Mutating a minibinder against an MqsA family antitoxin

The surface that the binder covers combines a cysteine-bearing loop, a strand with exposed backbone, and a hydrophobic patch where another strand meets a helix. It belongs to a type II toxin-antitoxin system MqsA family antitoxin from Chloroflexota, and the sequence may represent just one domain. Nothing here has been measured: all structures and effects on binding are computed predictions.

Target sequence: MTGKLGKGSRCPLCGGRLEWGTATIPFVLPDTVVLVKEVPAEVCQSCHEPYLTGQAVDHITDLLNRLRGLRAEVLIFSYAQFASTAQPIVAAESP

Starting binder, 64 residues: MLNLYKLKDGNYAVYSKDRDIYQLIDDDDIVELSEEEAEKMFSENAEFVGEFKSYTAALNAALA

Folding the sequences together gives this model.
């Protein structure tokens, strides 16, 4: 089901030109809203709808599954923070 | 409007009948597909989930 278009990419909603960029996408879980920032996506230059990469979809799926059942009102993540598998995220706080 | 389908392998596809465009959610490429072709492909290989006004709404239905 994967294939290259010989005709170039078009926005499915409006037909506008897609360009590589990033987007902020809200996911509404039953108990929590999860905002994921800077998700790699092809963004329509006319209507601004984002179309995610397959890798981004996989990483977000994993994140959302880990967050189910949390009792938080809103959570905000940058995509890079959870998409990296070997990330030394904790920087030492300055004493 | 985008039609969301759940495929047998667990992946999802969106189809825009307004623009005759199909895309797997976990794929970077967009494929041109007429409504007749989409009906044949998805009726045999997929379960229809719903219609959505945006890709973001379809993503929420699939992932959230």
């Amino acid at each position: 089901m994967t294939g290259k278009l010989g005709k170039g990419s078009r926005c499915p909603l409006c037909g506008g030109r897609l360009e590589w960029g990033t987007a902020t996408i809200p996911f509404v879980l039953p108990d929590t809203v999860v905002l994921v920032k800077e998700v790699p996506a092809e963004v329509c230059q006319s209507c601004h709808e984002p179309y995610l990469t397959g890798q981004a979809v996989d990483h977000i799926t994993d994140l959302l599954n880990r967050l189910r059942g949390l009792r938080a009102e809103v959570l905000i993540f940058s995509y890079a923070q959870f998409a990296s598998t070997a990330q030394p995220i904790v920087a030492a706080e300055s004493p | 409007m985008l039609n969301l389908y759940k495929l047998k392998d667990g992946n999802y596809a969106v189809y825009s009948k307004d623009r005759d465009i199909y895309q797997l959610i976990d794929d970077d490429d967009i494929v041109e597909l007429s409504e007749e072709e989409a009906e044949k492909m998805f009726s045999e290989n997929a379960e229809f989930v719903g219609e959505f006004k945006s890709y973001t709404a379809a993503l929420n239905a699939a992932l959230a």

At the start, the binder's Leu2, Ser16, Arg19 and Ile21 gather around the target's Pro12. The binder's second helix runs from Tyr55 and Thr56, at the target's Glu49, to Leu63, at the target's Phe27 and Val57. Each trial mutates the current lead, the best design so far, and is compared with it.

Trial 1 introduces p.Leu63Thr, and predicted binding stays level. Near the end of the binder's second helix, Leu63 rests against the target's Phe27 and Val57. The smaller threonine gives up that packing but keeps the backbone hydrogen bond to the target's Arg68. The binder's Leu59 now reaches Val57, which may compensate. The starting design remains the current lead.

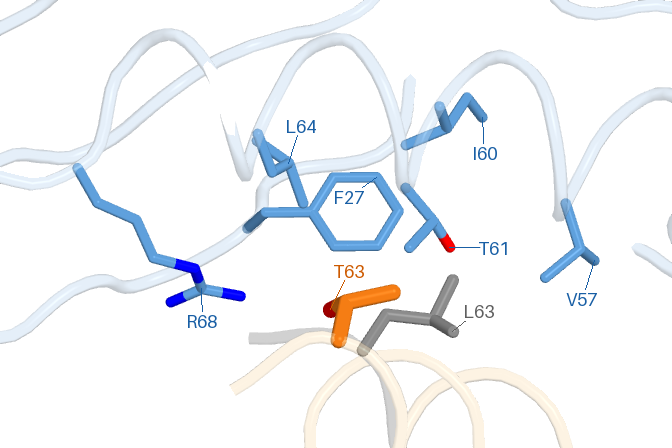
p.Leu63Thr near the target's Phe27, Val57 and Arg68, with the old side chain gray, the new one orange and target residues blue. These views use one predicted model apiece and draw its polar contacts as dashes; the text counts only contacts that most of the models share.

Trial 2 combines p.Tyr22Lys, p.Ile25Tyr and p.Asp29Ser, which presumably make the binder far inferior to the current lead in predicted binding. Beforehand, Ile25 in the binder's third strand grazes the target's Leu52, Thr53 and Gly54, while binder residues Tyr22 and Asp29 make no lasting contact. The variant has no reliable placement on the target, so contacts cannot tell us which mutation is responsible. None is kept.

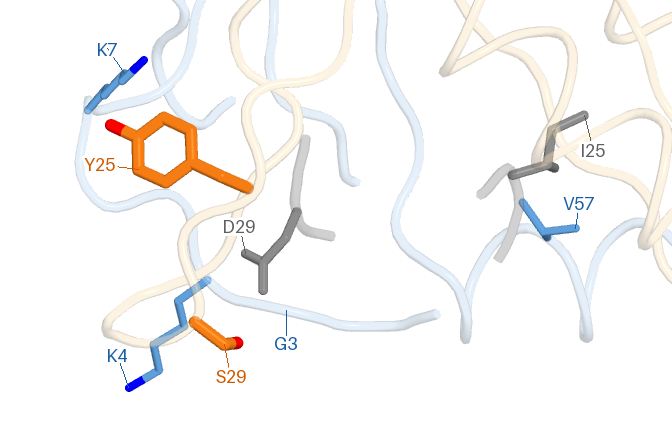
p.Ile25Tyr and p.Asp29Ser, laid onto the earlier pose, with the target's Gly3, Lys4, Lys7 and Val57.

Trial 3, p.Gln23Leu, seems to help predicted binding greatly. Gln23, also in the binder's third strand, only brushes the target's Tyr51, whereas leucine nestles against Pro12, Leu18 and Tyr51. These nonpolar surfaces probably suit a hydrocarbon side chain better than an amide, which needs hydrogen-bond partners when buried. The binder's Ile30 also picks up the target's Thr53, and its Glu32 engages the target's Ser9. This variant becomes the current lead.

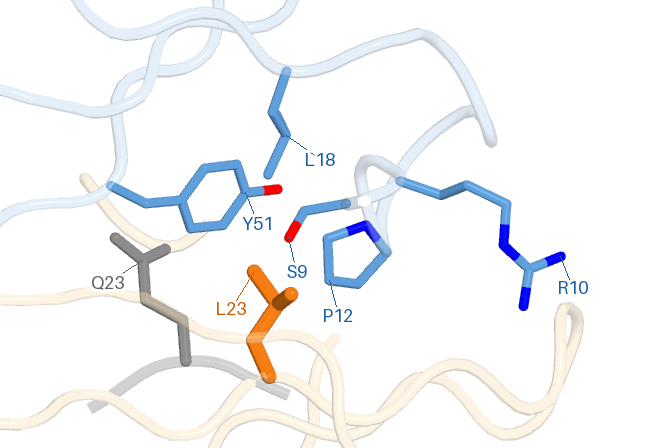
p.Gln23Leu among the target's Pro12, Leu18 and Tyr51, with the old binder laid onto the new pose.

In trial 4, given p.Leu59Arg, predicted binding drops sharply. Leu59, on the binder's second helix, lies against the target's Leu52 and Val57, and with arginine there the complex has no dependable arrangement. A likely reason is that a long, charged side chain is costly to bury against hydrophobic residues that cannot offset its charge. Leucine stays.

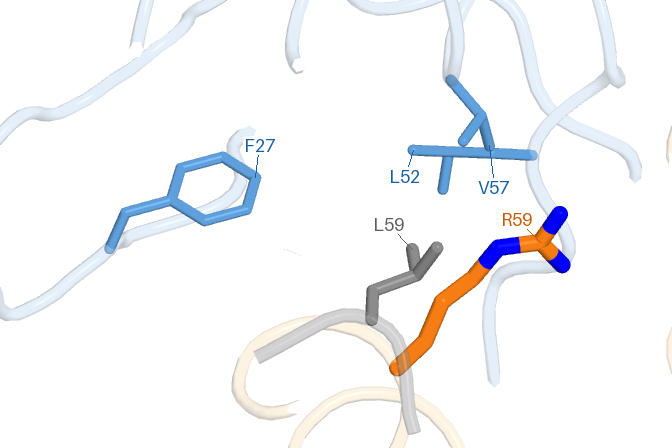
p.Leu59Arg with the target's Phe27, Leu52 and Val57.

Trial 5 makes p.Tyr55Trp, which is expected to leave the binder inferior to the current lead. Tyr55, at the start of the same helix, contacts the target's Tyr51 and Leu52 and hydrogen-bonds to the Leu52 backbone. Tryptophan retains Tyr51 and a backbone hydrogen bond to the target's Glu49, but loses Leu52 entirely. The binder's Leu23 also parts from the target's Leu18. The larger ring, lacking a hydroxyl, apparently fits less well and is not adopted.

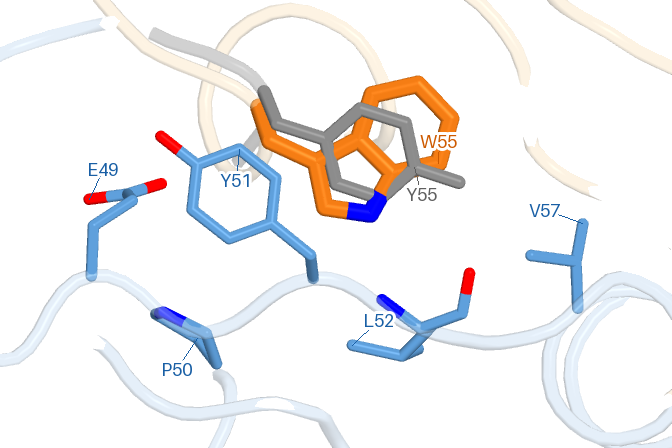
p.Tyr55Trp beside the target's Glu49, Pro50, Tyr51, Leu52 and Val57.

Trial 6, p.Glu32Lys, appears to hurt predicted binding badly. Glu32, in the binder's fourth strand, forms a salt bridge with the target's Arg10 and hydrogen-bonds with Ser9 and the Arg10 backbone. Lysine abandons these for the target's Met1, and the binder's Leu2 and Val14 lose the target's Pro12. Reversing the charge plausibly turns attraction to Arg10 into repulsion and unsettles the hold on the whole loop. Glutamate stays.

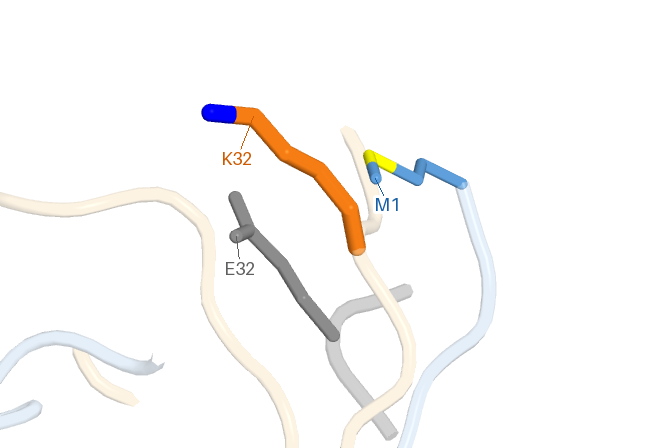
p.Glu32Lys with the target's Met1, the old binder laid onto the new pose.

With p.Arg19Lys in trial 7, computed binding holds steady. From a binder loop, Arg19 hydrogen-bonds to the backbone of the target's Leu13 and Cys14. Lysine lies against both residues without those bonds, suggesting that a long, positive side chain can serve here without arginine's particular bonding. The current lead is unchanged.

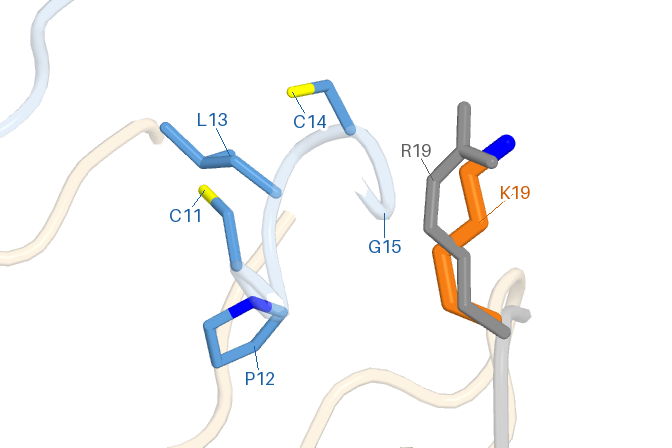
p.Arg19Lys along the target's loop from Cys11 to Gly15.

Trial 8 brings p.Asp26Gln, which makes the binder superior to the current lead in the prediction. At this position in the binder's third strand, both residues form the same backbone-to-backbone hydrogen bond with the target's Gly54, so the contacts do not explain the gain. Removing a negative charge may help, but that is conjecture. The mutation is carried forward.

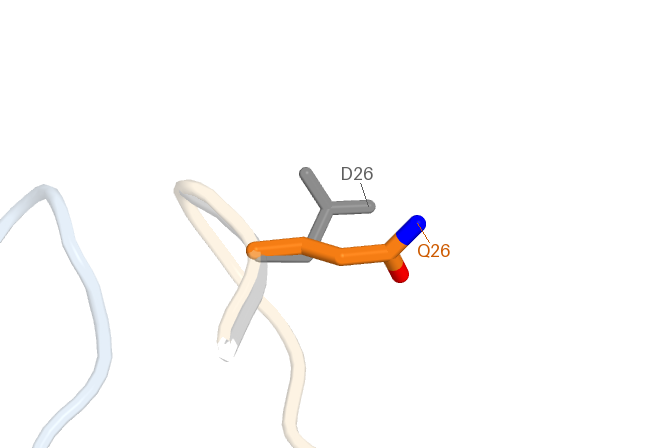
p.Asp26Gln, with no target residue close enough to be drawn.

Trial 9 groups p.Ser16Met, p.Glu32His and p.Thr56Tyr, and they seem very harmful to predicted binding. In the binder's second strand, Met16 touches the target's Pro12 and Leu13 but cannot make serine's hydrogen bond to the Pro12 backbone. The binder's His32 leaves the target's Arg10 for Gly3. Its Tyr56 gains the target's Ile25 but keeps only the backbone hydrogen bond to Glu49. Losing the salt bridge echoes trial 6, though no single mutation can be blamed. All are discarded.

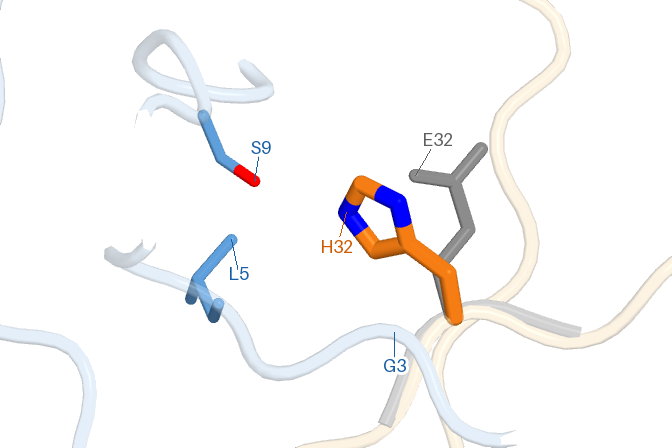
p.Glu32His near the target's Gly3, Leu5 and Ser9, with the old binder laid onto the new pose.

Given p.Ile25Met, p.Ser54Thr and p.Thr56Val in trial 10, modelled binding rises. The binder's Ile25 contacts the target's Thr53, while the flexible methionine spreads across Tyr51 and Leu52 as well. In the loop before the binder's second helix, Thr54 settles against the target's Leu13 and Glu49, which serine only skims. The binder's Val56 trades threonine's side-chain hydrogen bond to Glu49 for packing on the target's Ile25 and Pro50.

Broader nonpolar contact probably outweighs that lost bond and some lost packing elsewhere, including the binder's Leu23 on the target's Leu18. The credit cannot be divided, and all three mutations enter the current lead.

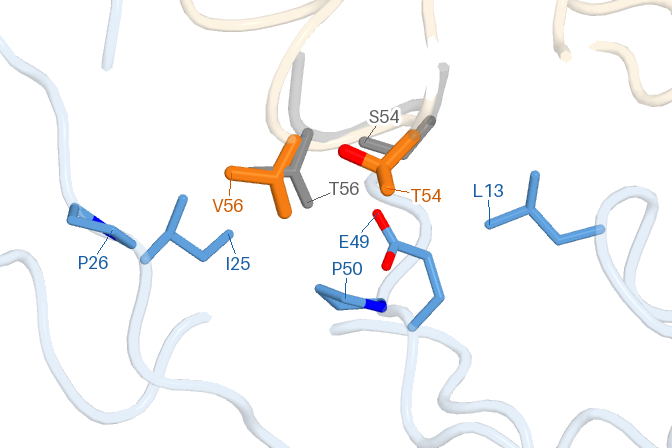
p.Thr56Val and p.Ser54Thr with the target's Leu13, Ile25, Pro26, Glu49 and Pro50.

Trial 11 tries p.Asp27Ser, and in predicted binding the result is on par with the current lead. This binder loop residue hydrogen-bonds through its backbone to the target's Thr53 and Gln55. Serine preserves both interactions, which is presumably why the swap matters little. It is not taken up.

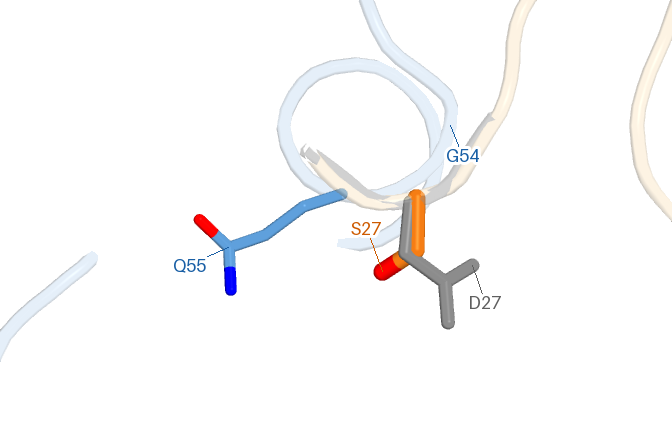
p.Asp27Ser beside the target's Gly54 and Gln55.

Trial 12, p.Ser43Val, looks neutral for predicted binding. The position lies in the binder's first helix, and neither serine nor valine makes sustained contact with the target. Added hydrophobicity seems to earn nothing without a surface to meet, and the current lead stands.

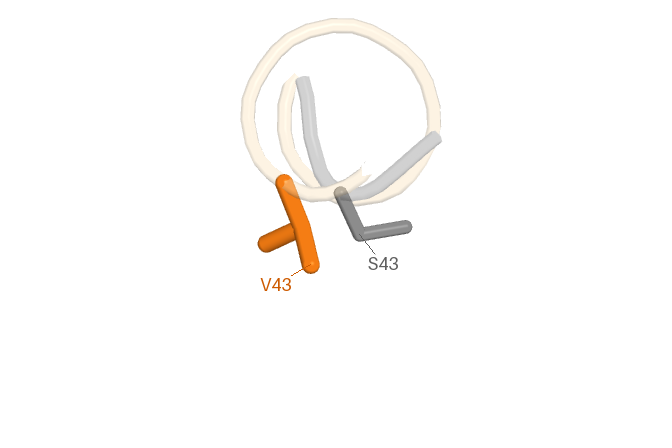
p.Ser43Val, with no target residue near enough to show.

In trial 13, with p.Asn3Asp, predicted binding is about the same. Neither side chain at this position in the binder's first strand engages the target consistently, so the new negative charge probably has nothing there to attract or repel. Asparagine is retained.

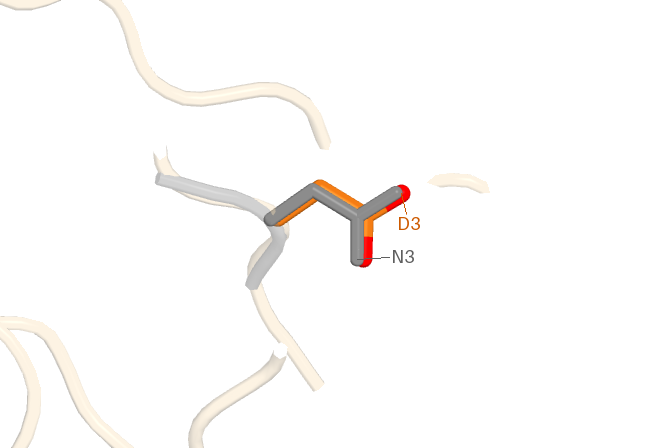
p.Asn3Asp, with no target residue within drawing range.

Trial 14 combines p.Asp9Glu, p.Gln26Asp and p.Ile30Val, yielding a binder predicted to be inferior to the current lead. Binder loop position 9 stays out of contact, and position 26 keeps its backbone bond to the target's Gly54. In the binder's fourth strand, Ile30 touches the target's Glu42, Tyr51, Leu52 and Thr53, but the shorter valine misses Leu52. The binder's Asp27 also loses its bond to Thr53. Both the reduced packing and the reversal of trial 8 could contribute. The set is dropped.

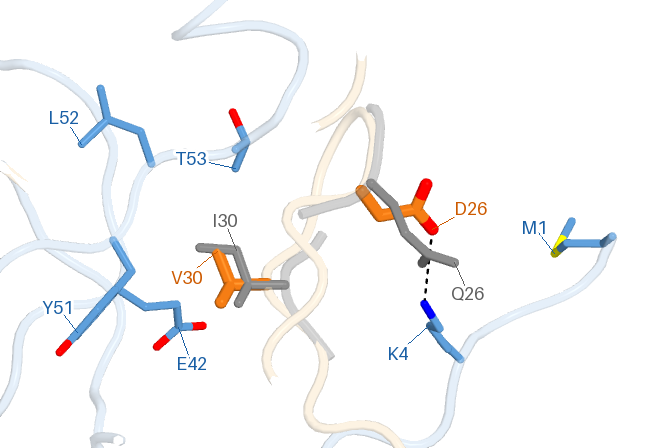
p.Ile30Val and p.Gln26Asp with the target's Glu42, Tyr51, Leu52 and Thr53.

Trial 15 joins p.Asp28Asn, p.Asp29Glu and p.Ile30Val, which seem to weaken predicted binding severely. The binder shifts on the target. Its Asp28, which skirts the target's Thr53, becomes an asparagine paired with the Leu5 backbone. Binder position 29 moves from the like-charged target Glu42 to Thr2, and Val30 deserts the target's Tyr51 region for Gly3 and Leu5. The binder's Leu2 and Ser16 also lose their packing on the target's Pro12. The new contacts apparently cannot replace the old, although valine is again not tested alone. None is retained.

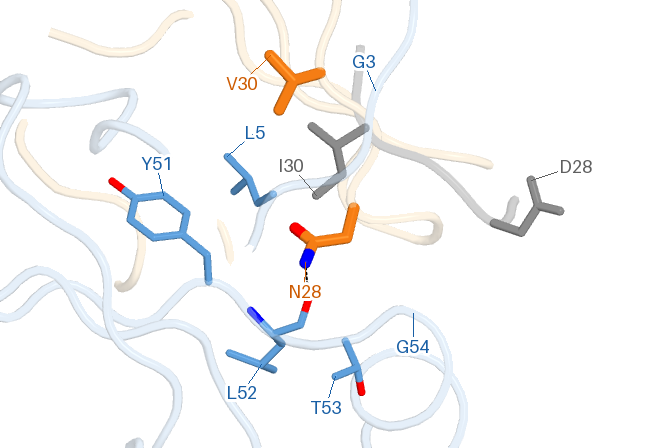
p.Ile30Val and p.Asp28Asn with the target's Gly3, Leu5 and Tyr51 to Gly54, the old binder laid onto the new pose.

In trial 16, given p.Met25Tyr, computed binding falls steeply. The binder's Met25 spans the target's Tyr51, Leu52 and Thr53, but tyrosine holds only Tyr51, and the binder's Leu23 loses its own contact with that ring. A rigid aromatic group probably fits poorly where isoleucine and methionine are accommodated. This makes Tyr25 a plausible contributor in trial 2 as well. Methionine stays.

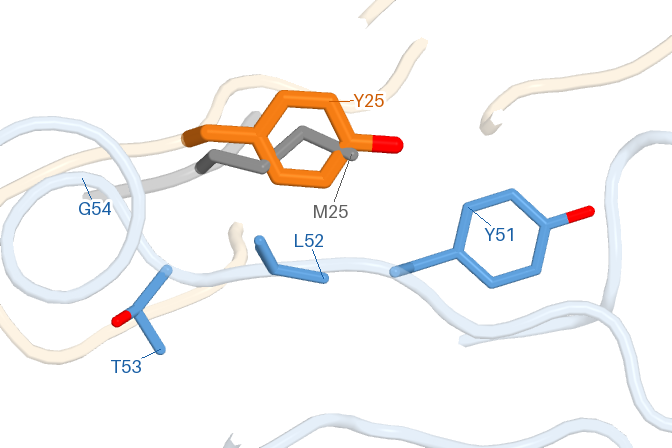
p.Met25Tyr beside the target's Tyr51, Leu52, Thr53 and Gly54.

Trial 17 makes p.Arg19Gln, p.Ile21Lys and p.Asp27His, leaving the binder far inferior to the current lead in predicted binding. The binder's Gln19 still touches the target's loop but lacks arginine's hydrogen bonds. In the binder's third strand, Ile21 rests on the target's Arg10 and Pro12, whereas lysine disengages, perhaps repelled by Arg10. The binder's His27 loses the backbone bonds to the target's Thr53 and Gln55, and its Met25 slips off Tyr51 and Leu52. Since trial 7 tolerates losing the Arg19 bonds, the other losses are likelier causes, though none is isolated. The mutations are set aside.

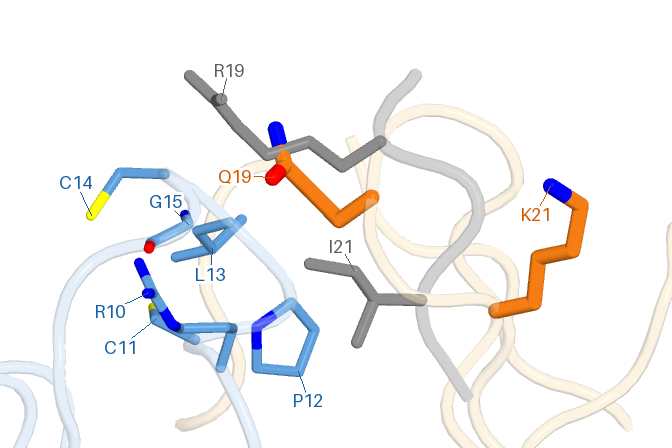
p.Arg19Gln and p.Ile21Lys along the target's loop from Arg10 to Gly15.

The best design overall is the one from trial 10, carrying p.Gln23Leu, p.Ile25Met, p.Asp26Gln, p.Ser54Thr and p.Thr56Val. It is predicted to bind far better than the starting design, with a confidently modelled interface.

Final binder: MLNLYKLKDGNYAVYSKDRDIYLLMQDDDIVELSEEEAEKMFSENAEFVGEFKTYVAALNAALA

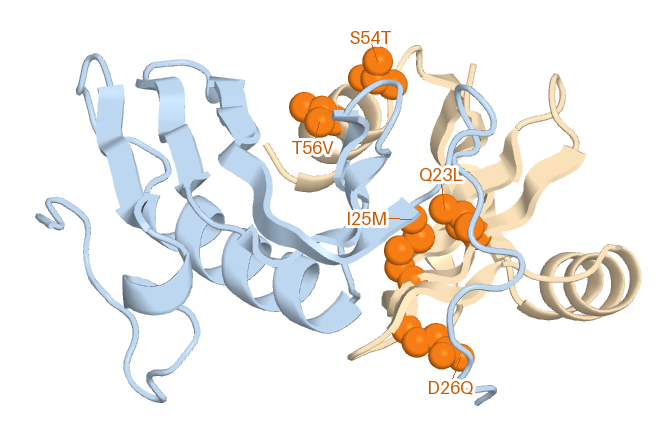
The whole final complex, with the target pale blue, the binder pale orange and side chains that differ from the start as orange spheres.

The predictions favor a binder that covers the target's Pro12, Tyr51, Leu52 and Phe27 with well-fitted nonpolar side chains. The clearest evidence supports leucine at binder positions 23 and 59, a nonaromatic hydrophobic residue such as methionine at 25, and tyrosine at 55. Among polar residues, they favor glutamate at binder position 32, facing the target's Arg10, and glutamine over aspartate at 26. Binder residues Ile21, Ile30, Thr54 and Val56, and the backbone bonds to the target's Thr53 through Gln55, also look worth keeping, though that evidence comes from combined mutations.

There is latitude for lysine at binder position 19, serine at 27, threonine at 63, and the changes tried away from the interface at 3 and 43. The predictions argue against arginine at binder position 59, a positive charge facing the target's Arg10, tyrosine at binder position 25 and tryptophan at 55.